# Designing a nanobody against a plant peptidylprolyl isomerase

The target is a peptidylprolyl isomerase from a flowering plant (Pentapetalae), or possibly one domain of it. The binder is a nanobody with three binding loops, CDR1 to CDR3.

Target sequence: MKVPMVTTESGLQYKDIKVGRGPSPPVGFQVAANYVAMVPSGQIFDSSLEKGRPYIFRVGADQVVKGLDEGILSMKVGGLRRLYVPGSLAFPKGLTSAPGRPRVAPNSPVVFDVSLEFIPGLESDDE

Starting nanobody: QVQLVETGGGLVQAGGSLRLSCAASGNFFRFYDMGWYRQAPGKQRELVAAIDFFGRTAYADSVQGRFTISRDNAKNAVYLQMNSLTPEDTAVYFCNAGSPESPLSLELADYWGQGTQVTVSS

Modelled complex:
Amino acid sequence: MKVPMVTTESGLQYKDIKVGRGPSPPVGFQVAANYVAMVPSGQIFDSSLEKGRPYIFRVGADQVVKGLDEGILSMKVGGLRRLYVPGSLAFPKGLTSAPGRPRVAPNSPVVFDVSLEFIPGLESDDE
Amino acid sequence: QVQLVETGGGLVQAGGSLRLSCAASGNFFRFYDMGWYRQAPGKQRELVAAIDFFGRTAYADSVQGRFTISRDNAKNAVYLQMNSLTPEDTAVYFCNAGSPESPLSLELADYWGQGTQVTVSS
């Protein structure tokens, strides 16, 4: 089954692998999310799943790279989204990864798989 | 933002016990690594005890065996049981909440309480 690609005005692209049934995060709310971050070859440079715990950040507040900050706002809790992030919205100066992980060249596009797990303070009825 | 409120400080005689509590705002507690730090006058703030997301604990050498950190995710609280107190334990004690570092992060997300005074008289 083919999942449609969405392109936003910023140039961020994404596919909803799973559409959540819970609320979307209001701007300024903190969320708990899991992610797998990949270079264009598909090699992973970081993963919250490997660490066994979700990552927590405030959405729409410039606390995370721009592509994630934008890409999560239209997700719903329980969703899984693949973000195709242009380099200007990711790591403009590049990223030196941990030993054994691929480098991210300056302005390189990246791919994030993001699961929106929980928005504390916005209780979901379908738990 | 996460807000942390410490209670349970006060004056106690040497050899006594106190239990500190840190109440977190109800939204995020279970997802953070929690810790207790202390700062005595003229000294740097130092880690006393930590309990991570997975429940694993660590202690400063000076408190090992006397202090116990615990967390209760259902109550959004972290505790520090302090036994066998000595005047050297006199300090302001601070609750701390932090998330793990991520290369996707643009800033550190540590949160601190206002502190609670513990005074141990001899």

The target's site combines strands carrying Tyr35, Tyr55, Ile56 and Phe118 with loops carrying Arg53 and Asp62 to Val65. Numbering runs sequentially along each chain, without an antibody numbering scheme.

All structures and outcomes here are model predictions, untested by experiment. Each step edits the incumbent, the best nanobody so far, and is compared with it. The starting design has no reliably modelled binding position.

## Step 1

Is the variant with F31Y and L106D predicted to bind more strongly?

Prediction: No, it appears comparable. F31Y adds a hydroxyl to a CDR1 ring, and L106D puts a negative charge in CDR3. Neither design settles convincingly on the target, so there are no contacts to compare. The starting design remains the incumbent.

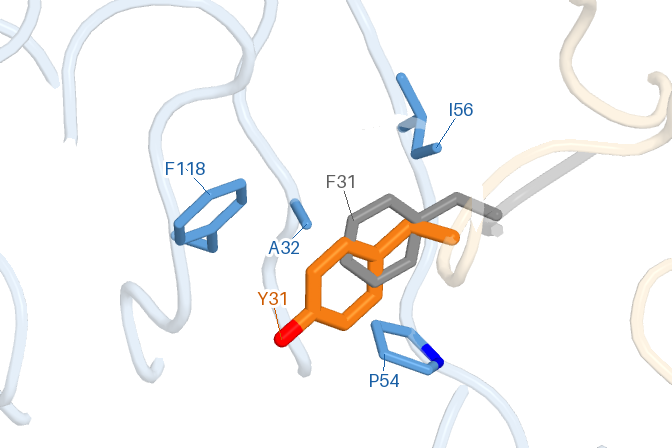
F31Y is shown with target Ala32, Pro54, Ile56 and Phe118; in all close-ups, old side chains are gray, new ones orange and target residues blue. Each close-up shows one of several predicted models, with close polar atoms joined by dashes; the text goes by what most predictions agree on, which may be fewer bonds.

## Step 2

Do F31Y and L104I improve recognition of the target?

Prediction: Yes, recognition improves, and both edits are kept. A defined complex now emerges. Binder Tyr31 rests against target Ala32, Pro54, Ile56 and Phe118 and makes a backbone hydrogen bond with target Arg53. In CDR3, Ile104 nestles among target Tyr35, Phe57, Leu68 and Phe112, pairing its backbone with that of Val65.

Isoleucine branches closer to the backbone than leucine and may fit this hydrophobic pocket better. However, L106D could have masked a benefit of F31Y in step 1, so the credit stays shared.

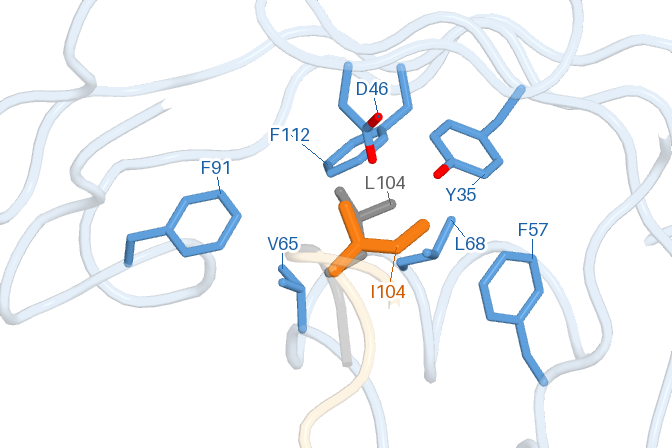
L104I is shown with target Tyr35, Phe57, Val65, Leu68 and Phe112.

## Step 3

How does the variant with F28Y, F53Y and S102G stack up against the incumbent?

Prediction: Far behind it, with no dependable binding position. In the incumbent, CDR1's Phe28 touches target Phe118 and Pro120, while CDR2's Phe53 touches target Arg53 and Pro54. CDR3's Ser102 hydrogen-bonds to target Tyr35 and Asp46. Glycine removes the serine hydroxyl and loosens the loop, a plausible cost, though the tyrosines may also contribute.

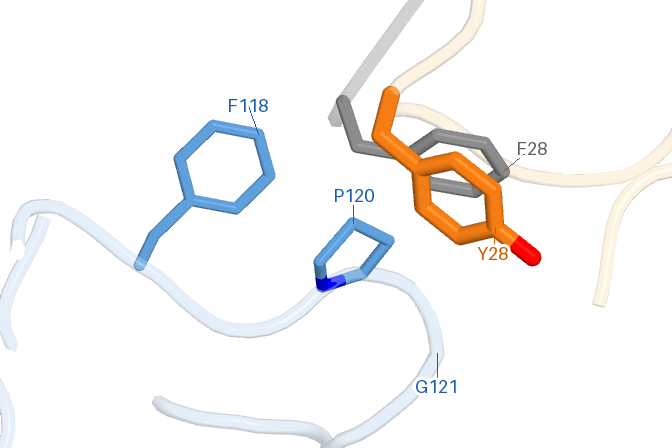
F28Y is shown with target Phe118, Pro120 and Gly121.

## Step 4

Do P100F, S102L and I104F improve binding, or are they a liability?

Prediction: They are a serious liability, leaving no credible complex. All three enlarge CDR3 residues already in contact: Pro100 with target Arg53 and Tyr55, Ser102 with its polar partners, and Ile104 with its pocket. Crowding is a likely cause, and leucine also lacks serine's hydroxyl.

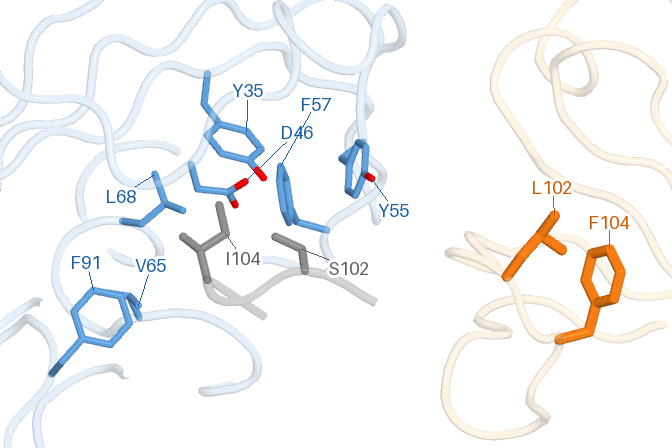
I104F and S102L are laid onto the earlier design's pose, beside target Tyr35, Asp46, Tyr55, Phe57 and Leu68.

## Step 5

Is the variant with F28I, S99Q and E107R a stronger binder, a weaker binder or no different?

Prediction: A stronger binder, and it becomes the incumbent. In CDR3, Gln99 keeps serine's hydrogen bond to the backbone of target Ile56 and also reaches Tyr55. Arg107 trades glutamate's contacts with target Gln63 for a hydrogen bond to the Asp62 backbone. A positive charge may suit the neighborhood of that acidic residue.

Binder Leu106 gains contact with target Val65, while Ile28 keeps target Pro120 but loses Phe118. CDR1 and CDR2 shed some other packing, so the gain may come from CDR3.

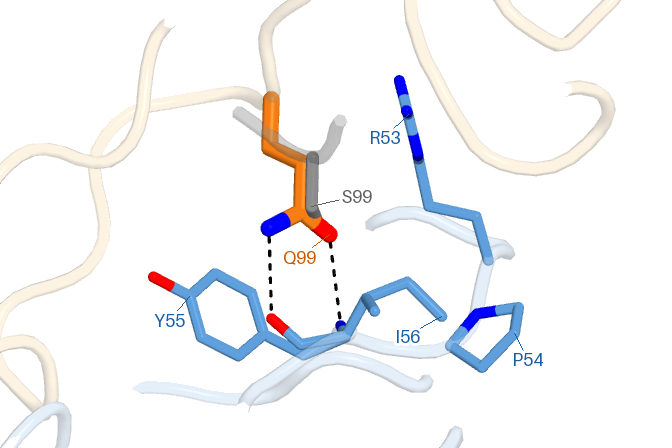
S99Q is shown with target Arg53, Pro54, Tyr55 and Ile56.

## Step 6

If only variants that improve binding are worth making, does the one with F53G and S102Y qualify?

Prediction: It does not; binding drops sharply, and the model cannot place the nanobody reliably. Glycine removes the ring that binder Phe53 lays against target Arg53. Tyrosine offers a hydroxyl at position 102, but probably holds it too far out to replace serine's bonds to target Tyr35 and Asp46.

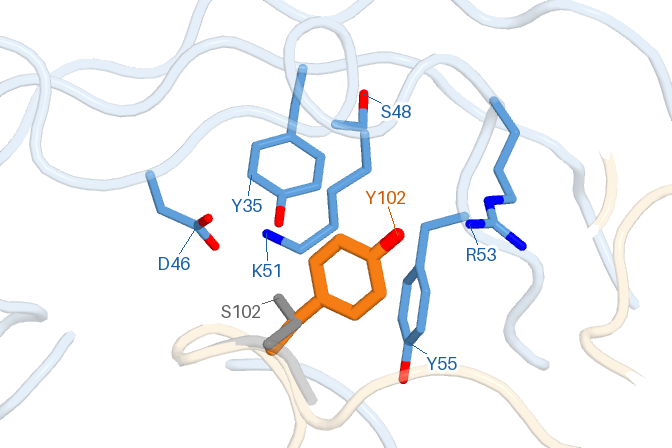
S102Y is shown with target Tyr35, Asp46, Lys51, Arg53 and Tyr55.

## Step 7

Is the variant with Y31R and L106Y predicted to bind more strongly?

Prediction: No, it appears to bind far more weakly, without a clear docking position. Arginine puts a charge where binder Tyr31 covers hydrophobic target Ile56 and Phe118. Binder Leu106 lies along target Gln63, Val64 and Val65, where a rigid ring may fit poorly and disturb its backbone bond to Gln63.

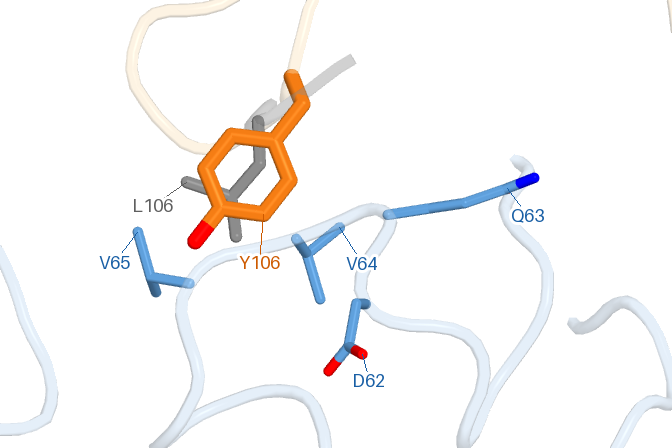
L106Y is shown with target Asp62, Gln63, Val64 and Val65.

## Step 8

Do E101L, P103A and A109Q improve recognition of the target?

Prediction: Yes, recognition improves, and all three CDR3 edits carry forward. Glu101 only grazes target Lys51, whereas Leu101 makes a backbone hydrogen bond with it. Ala103 exchanges proline's contact with target Leu95 for Phe45 and adds a backbone hydrogen bond to Asp46, plausibly because alanine has the backbone NH that proline lacks.

Gln109 hydrogen-bonds to target Gln63, where alanine makes no lasting contact. Binder Ser102 loses its bond to target Asp46, but Ile104 gains packing against target Val64 and Leu68. No edit's share is isolated.

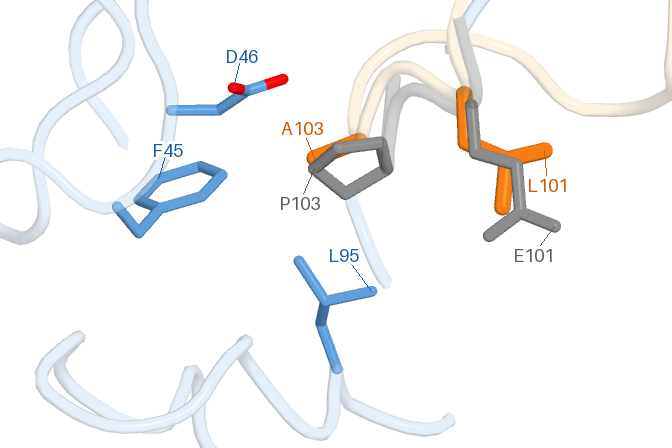
P103A and E101L are shown with target Phe45, Asp46 and Leu95.

## Step 9

How does the variant with Y31G, S102T and L106F compare with the incumbent?

Prediction: It falls far behind, and no trustworthy complex forms. Glycine strips away binder Tyr31's packing on target Pro54, Ile56 and Phe118. Threonine keeps a hydroxyl at 102 but adds a methyl near target Tyr35 and Tyr55. Phenylalanine again puts a ring at 106, beside the target's valines. Any of these could be responsible.

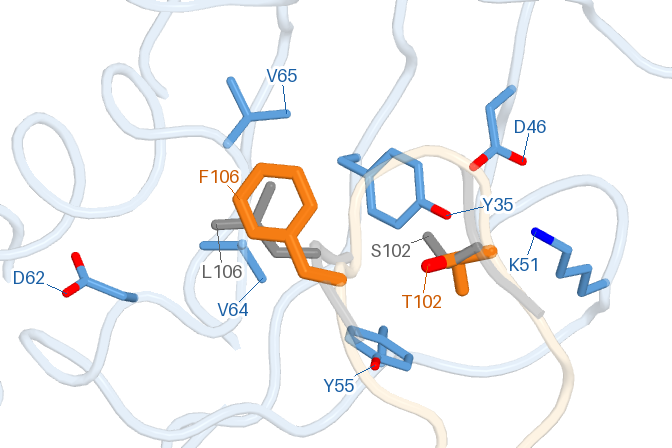
L106F and S102T are shown with target Tyr35, Asp46, Tyr55, Val64 and Val65.

## Step 10

Do D33F and Y111M help binding, or are they a liability?

Prediction: They are a major liability. In CDR1, Asp33 forms a salt bridge with target Arg53, while Phe33 finds no steady partner. In CDR3, Met111 merely brushes target Gln30, to which tyrosine hydrogen-bonds. Binder Tyr31, Tyr32 and Gln109 also lose hydrogen bonds, suggesting that the disruption spreads beyond the edited positions.

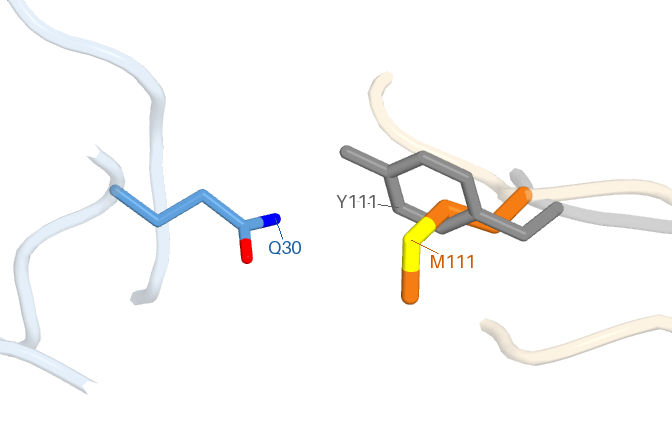
Y111M is shown with target Gln30.

## Step 11

Is the variant with D33N, I104V and S105T stronger, weaker or unchanged as a binder?

Prediction: Much weaker. Neutral Asn33 loses the salt bridge to target Arg53. Val104 keeps its backbone bond with target Val65 but no longer reaches Tyr55 or Val64, suggesting an underfilled pocket. Thr105 retains serine's hydrogen bond to target Tyr55 but loses the packing against it.

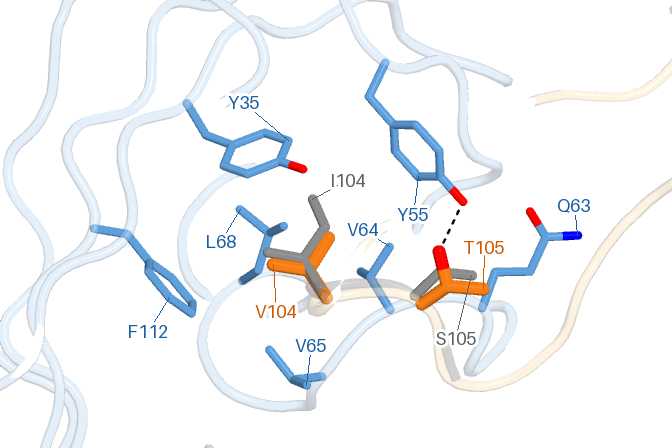
I104V and S105T are shown with target Tyr35, Tyr55, Val64, Val65, Leu68 and Phe112.

## Step 12

On a budget limited to improved binders, do Y31M, Q99R and Y111G qualify?

Prediction: They do not; binding falls steeply, and the nanobody's position becomes uncertain. Methionine replaces the flat ring against target Ile56 and Phe118, and glycine removes the side chain bonded to target Gln30. Arginine may be too long to reproduce binder Gln99's bond to the target's Ile56 backbone.

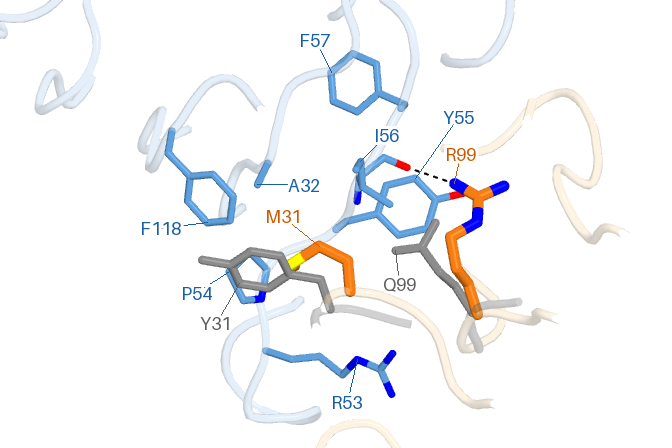
Q99R and Y31M are shown with target Arg53, Pro54, Tyr55, Ile56 and Phe118.

## Step 13

Is the variant with D33N, F53Y and L106R predicted to bind more strongly?

Prediction: No, it appears to bind more weakly. Arg106 gains a salt bridge with target Asp62 while keeping leucine's backbone bond and valine contacts. Binder Tyr53 packs against target Arg53 as phenylalanine does. However, Asn33 offers Arg53 only a hydrogen bond, and binder Tyr111 loses its bond to target Gln30. The new charge pair apparently does not repay the losses.

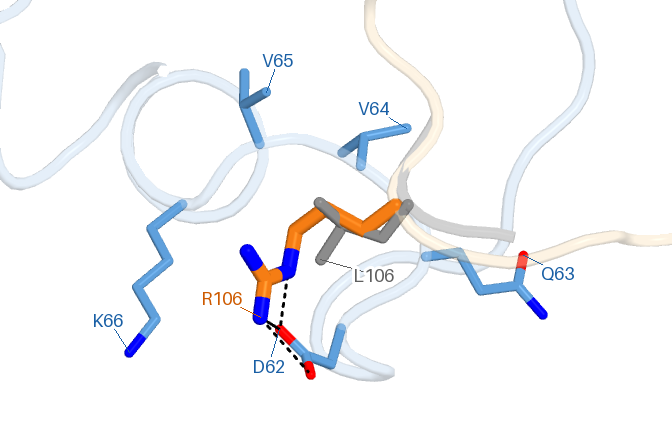
L106R is shown with target Asp62, Gln63, Val64, Val65 and Lys66.

## Step 14

Do D33E, F54W and R107P improve recognition of the target?

Prediction: No, recognition worsens greatly, with no well-defined complex. Glutamate keeps the charge at 33 but may overshoot target Arg53. Tryptophan enlarges CDR2's Phe54, which sits against target Gly52. Binder Arg107 only skims target Asp62 and Gln63 in the incumbent, but proline could distort the loop there.

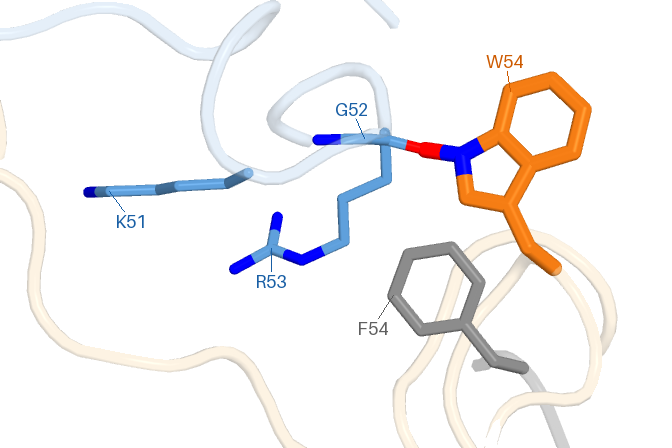
F54W is shown with target Lys51, Gly52 and Arg53.

## Step 15

Where does the variant with Y32F, Q99P and L106I stand against the incumbent?

Prediction: Far behind it, lacking a convincing placement. Phenylalanine removes the hydroxyl from binder Tyr32, which hydrogen-bonds to target Gln30. Proline cannot donate a hydrogen bond to the target's Ile56 backbone and may reshape CDR3. Isoleucine shifts the branch at 106, beside target Val64 and Val65. Their effects cannot be separated.

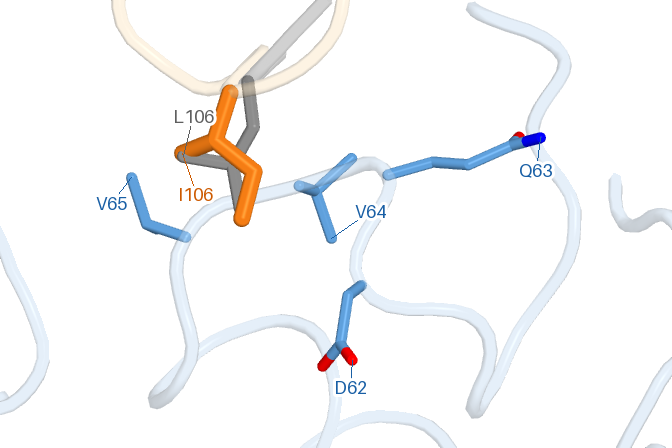
L106I is shown with target Asp62, Gln63, Val64 and Val65.

## Step 16

Do Y32L, G98N and S105A improve binding, or are they a liability?

Prediction: They improve binding, and the variant becomes the incumbent. Leu32 gives up tyrosine's contacts with target Gln30 and Ile56, Ala105 loses serine's hydrogen bond to target Tyr55, and CDR3's Asn98, like glycine, only grazes target Arg53.

Elsewhere, binder Ile28 gains contact with target Gln30 and Arg107 bonds to the target's Ala61 backbone, while Gln109 loses its bond to target Gln63. The contacts do not clearly explain the gain; a more favorable loop shape is one possibility.

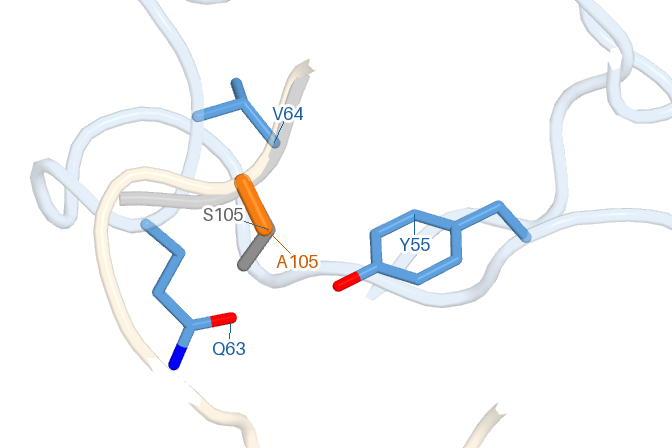
S105A is shown with target Tyr55, Gln63 and Val64.

## Step 17

Is the variant with N27M, L106A and R107F a stronger binder, a weaker one or unchanged?

Prediction: A weaker binder. In CDR1, Met27 loses asparagine's contact with target Pro120. Ala106 keeps the backbone bond with target Gln63 but no longer reaches Asp62 or Val65. Phe107 rests on target Gln63, surrendering arginine's bonds to the Ala61 and Asp62 backbones. A looser hold on this target loop is a likely cause.

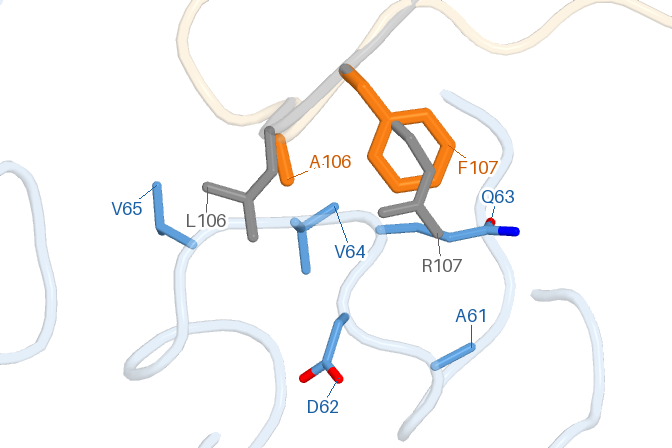
L106A and R107F are shown with target Ala61, Asp62, Gln63, Val64 and Val65.

## Step 18

If only gains in binding justify the expense, do I28L, Y31L and D33S qualify?

Prediction: They do not; binding goes down substantially. Leu28 keeps isoleucine's partners, and Leu31 still touches target Ile56 and Phe118. The losses center on target Arg53: the backbone bond from position 31 disappears, Ser33 replaces the salt bridge with a hydrogen bond, and binder Phe54 loses contact. These changes probably weaken an important anchor.

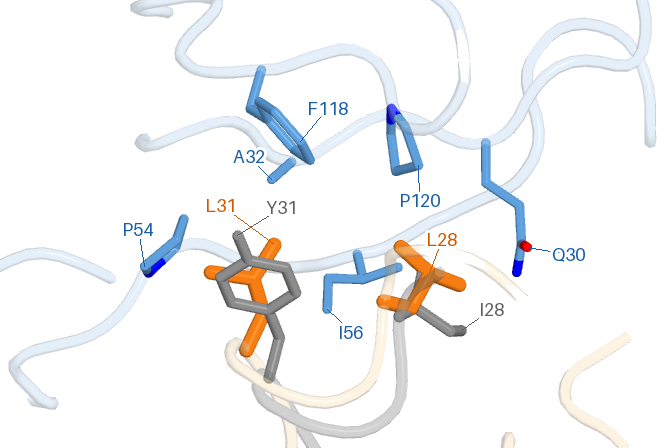
Y31L and I28L are shown with target Gln30, Ile56, Phe118 and Pro120.

## What does this target want from a binder?

The best design overall comes from step 16. It has a confidently modelled interface and is predicted to bind far better than the start. It carries F28I, F31Y, Y32L, G98N, S99Q, E101L, P103A, L104I, S105A, E107R and A109Q.

Final nanobody: QVQLVETGGGLVQAGGSLRLSCAASGNIFRYLDMGWYRQAPGKQRELVAAIDFFGRTAYADSVQGRFTISRDNAKNAVYLQMNSLTPEDTAVYFCNANQPLSAIALRLQDYWGQGTQVTVSS

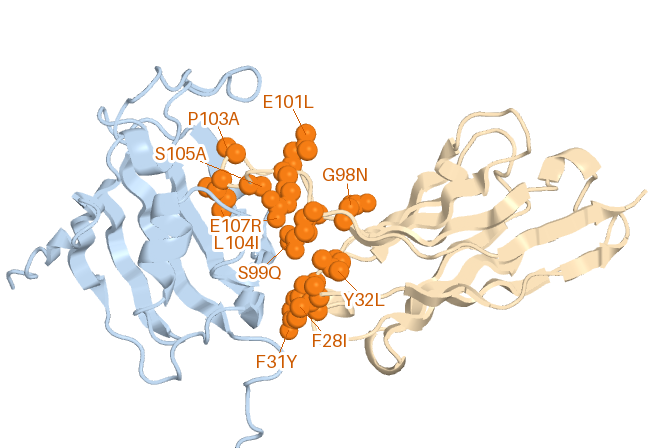
The final complex shows the target in pale blue, the binder in pale orange and side chains that differ from the start as orange spheres.

Because the edits come in groups, individual preferences are inferences. In CDR3, the predictions favor isoleucine at 104 for the pocket of target Tyr35, Val64, Leu68 and Phe112. Before it, they favor small residues: Ser102 to bond with target Tyr35, and Ala103 to bond through its backbone with target Asp46. Gln99 supplies a hydrogen bond to the target's Ile56 backbone, while aliphatic Leu106 and hydrogen-bonding Arg107 hold the target's loop from Ala61 to Val65.

In CDR1 and CDR2, the predictions favor a short acidic side chain, Asp33, paired with target Arg53, with the rings of binder Phe53 and Phe54 packed alongside. Aromatic Tyr31 and aliphatic Ile28 cover the patch around target Ile56, Phe118 and Pro120.

The predictions argue against replacing binder Tyr31, Asp33 or Ser102, resizing Ile104, placing a ring at 106, or introducing proline at 99 or 107. They tolerate losing the hydrogen bonds from binder positions 32, 105 and 109, provided the central contacts stay in place.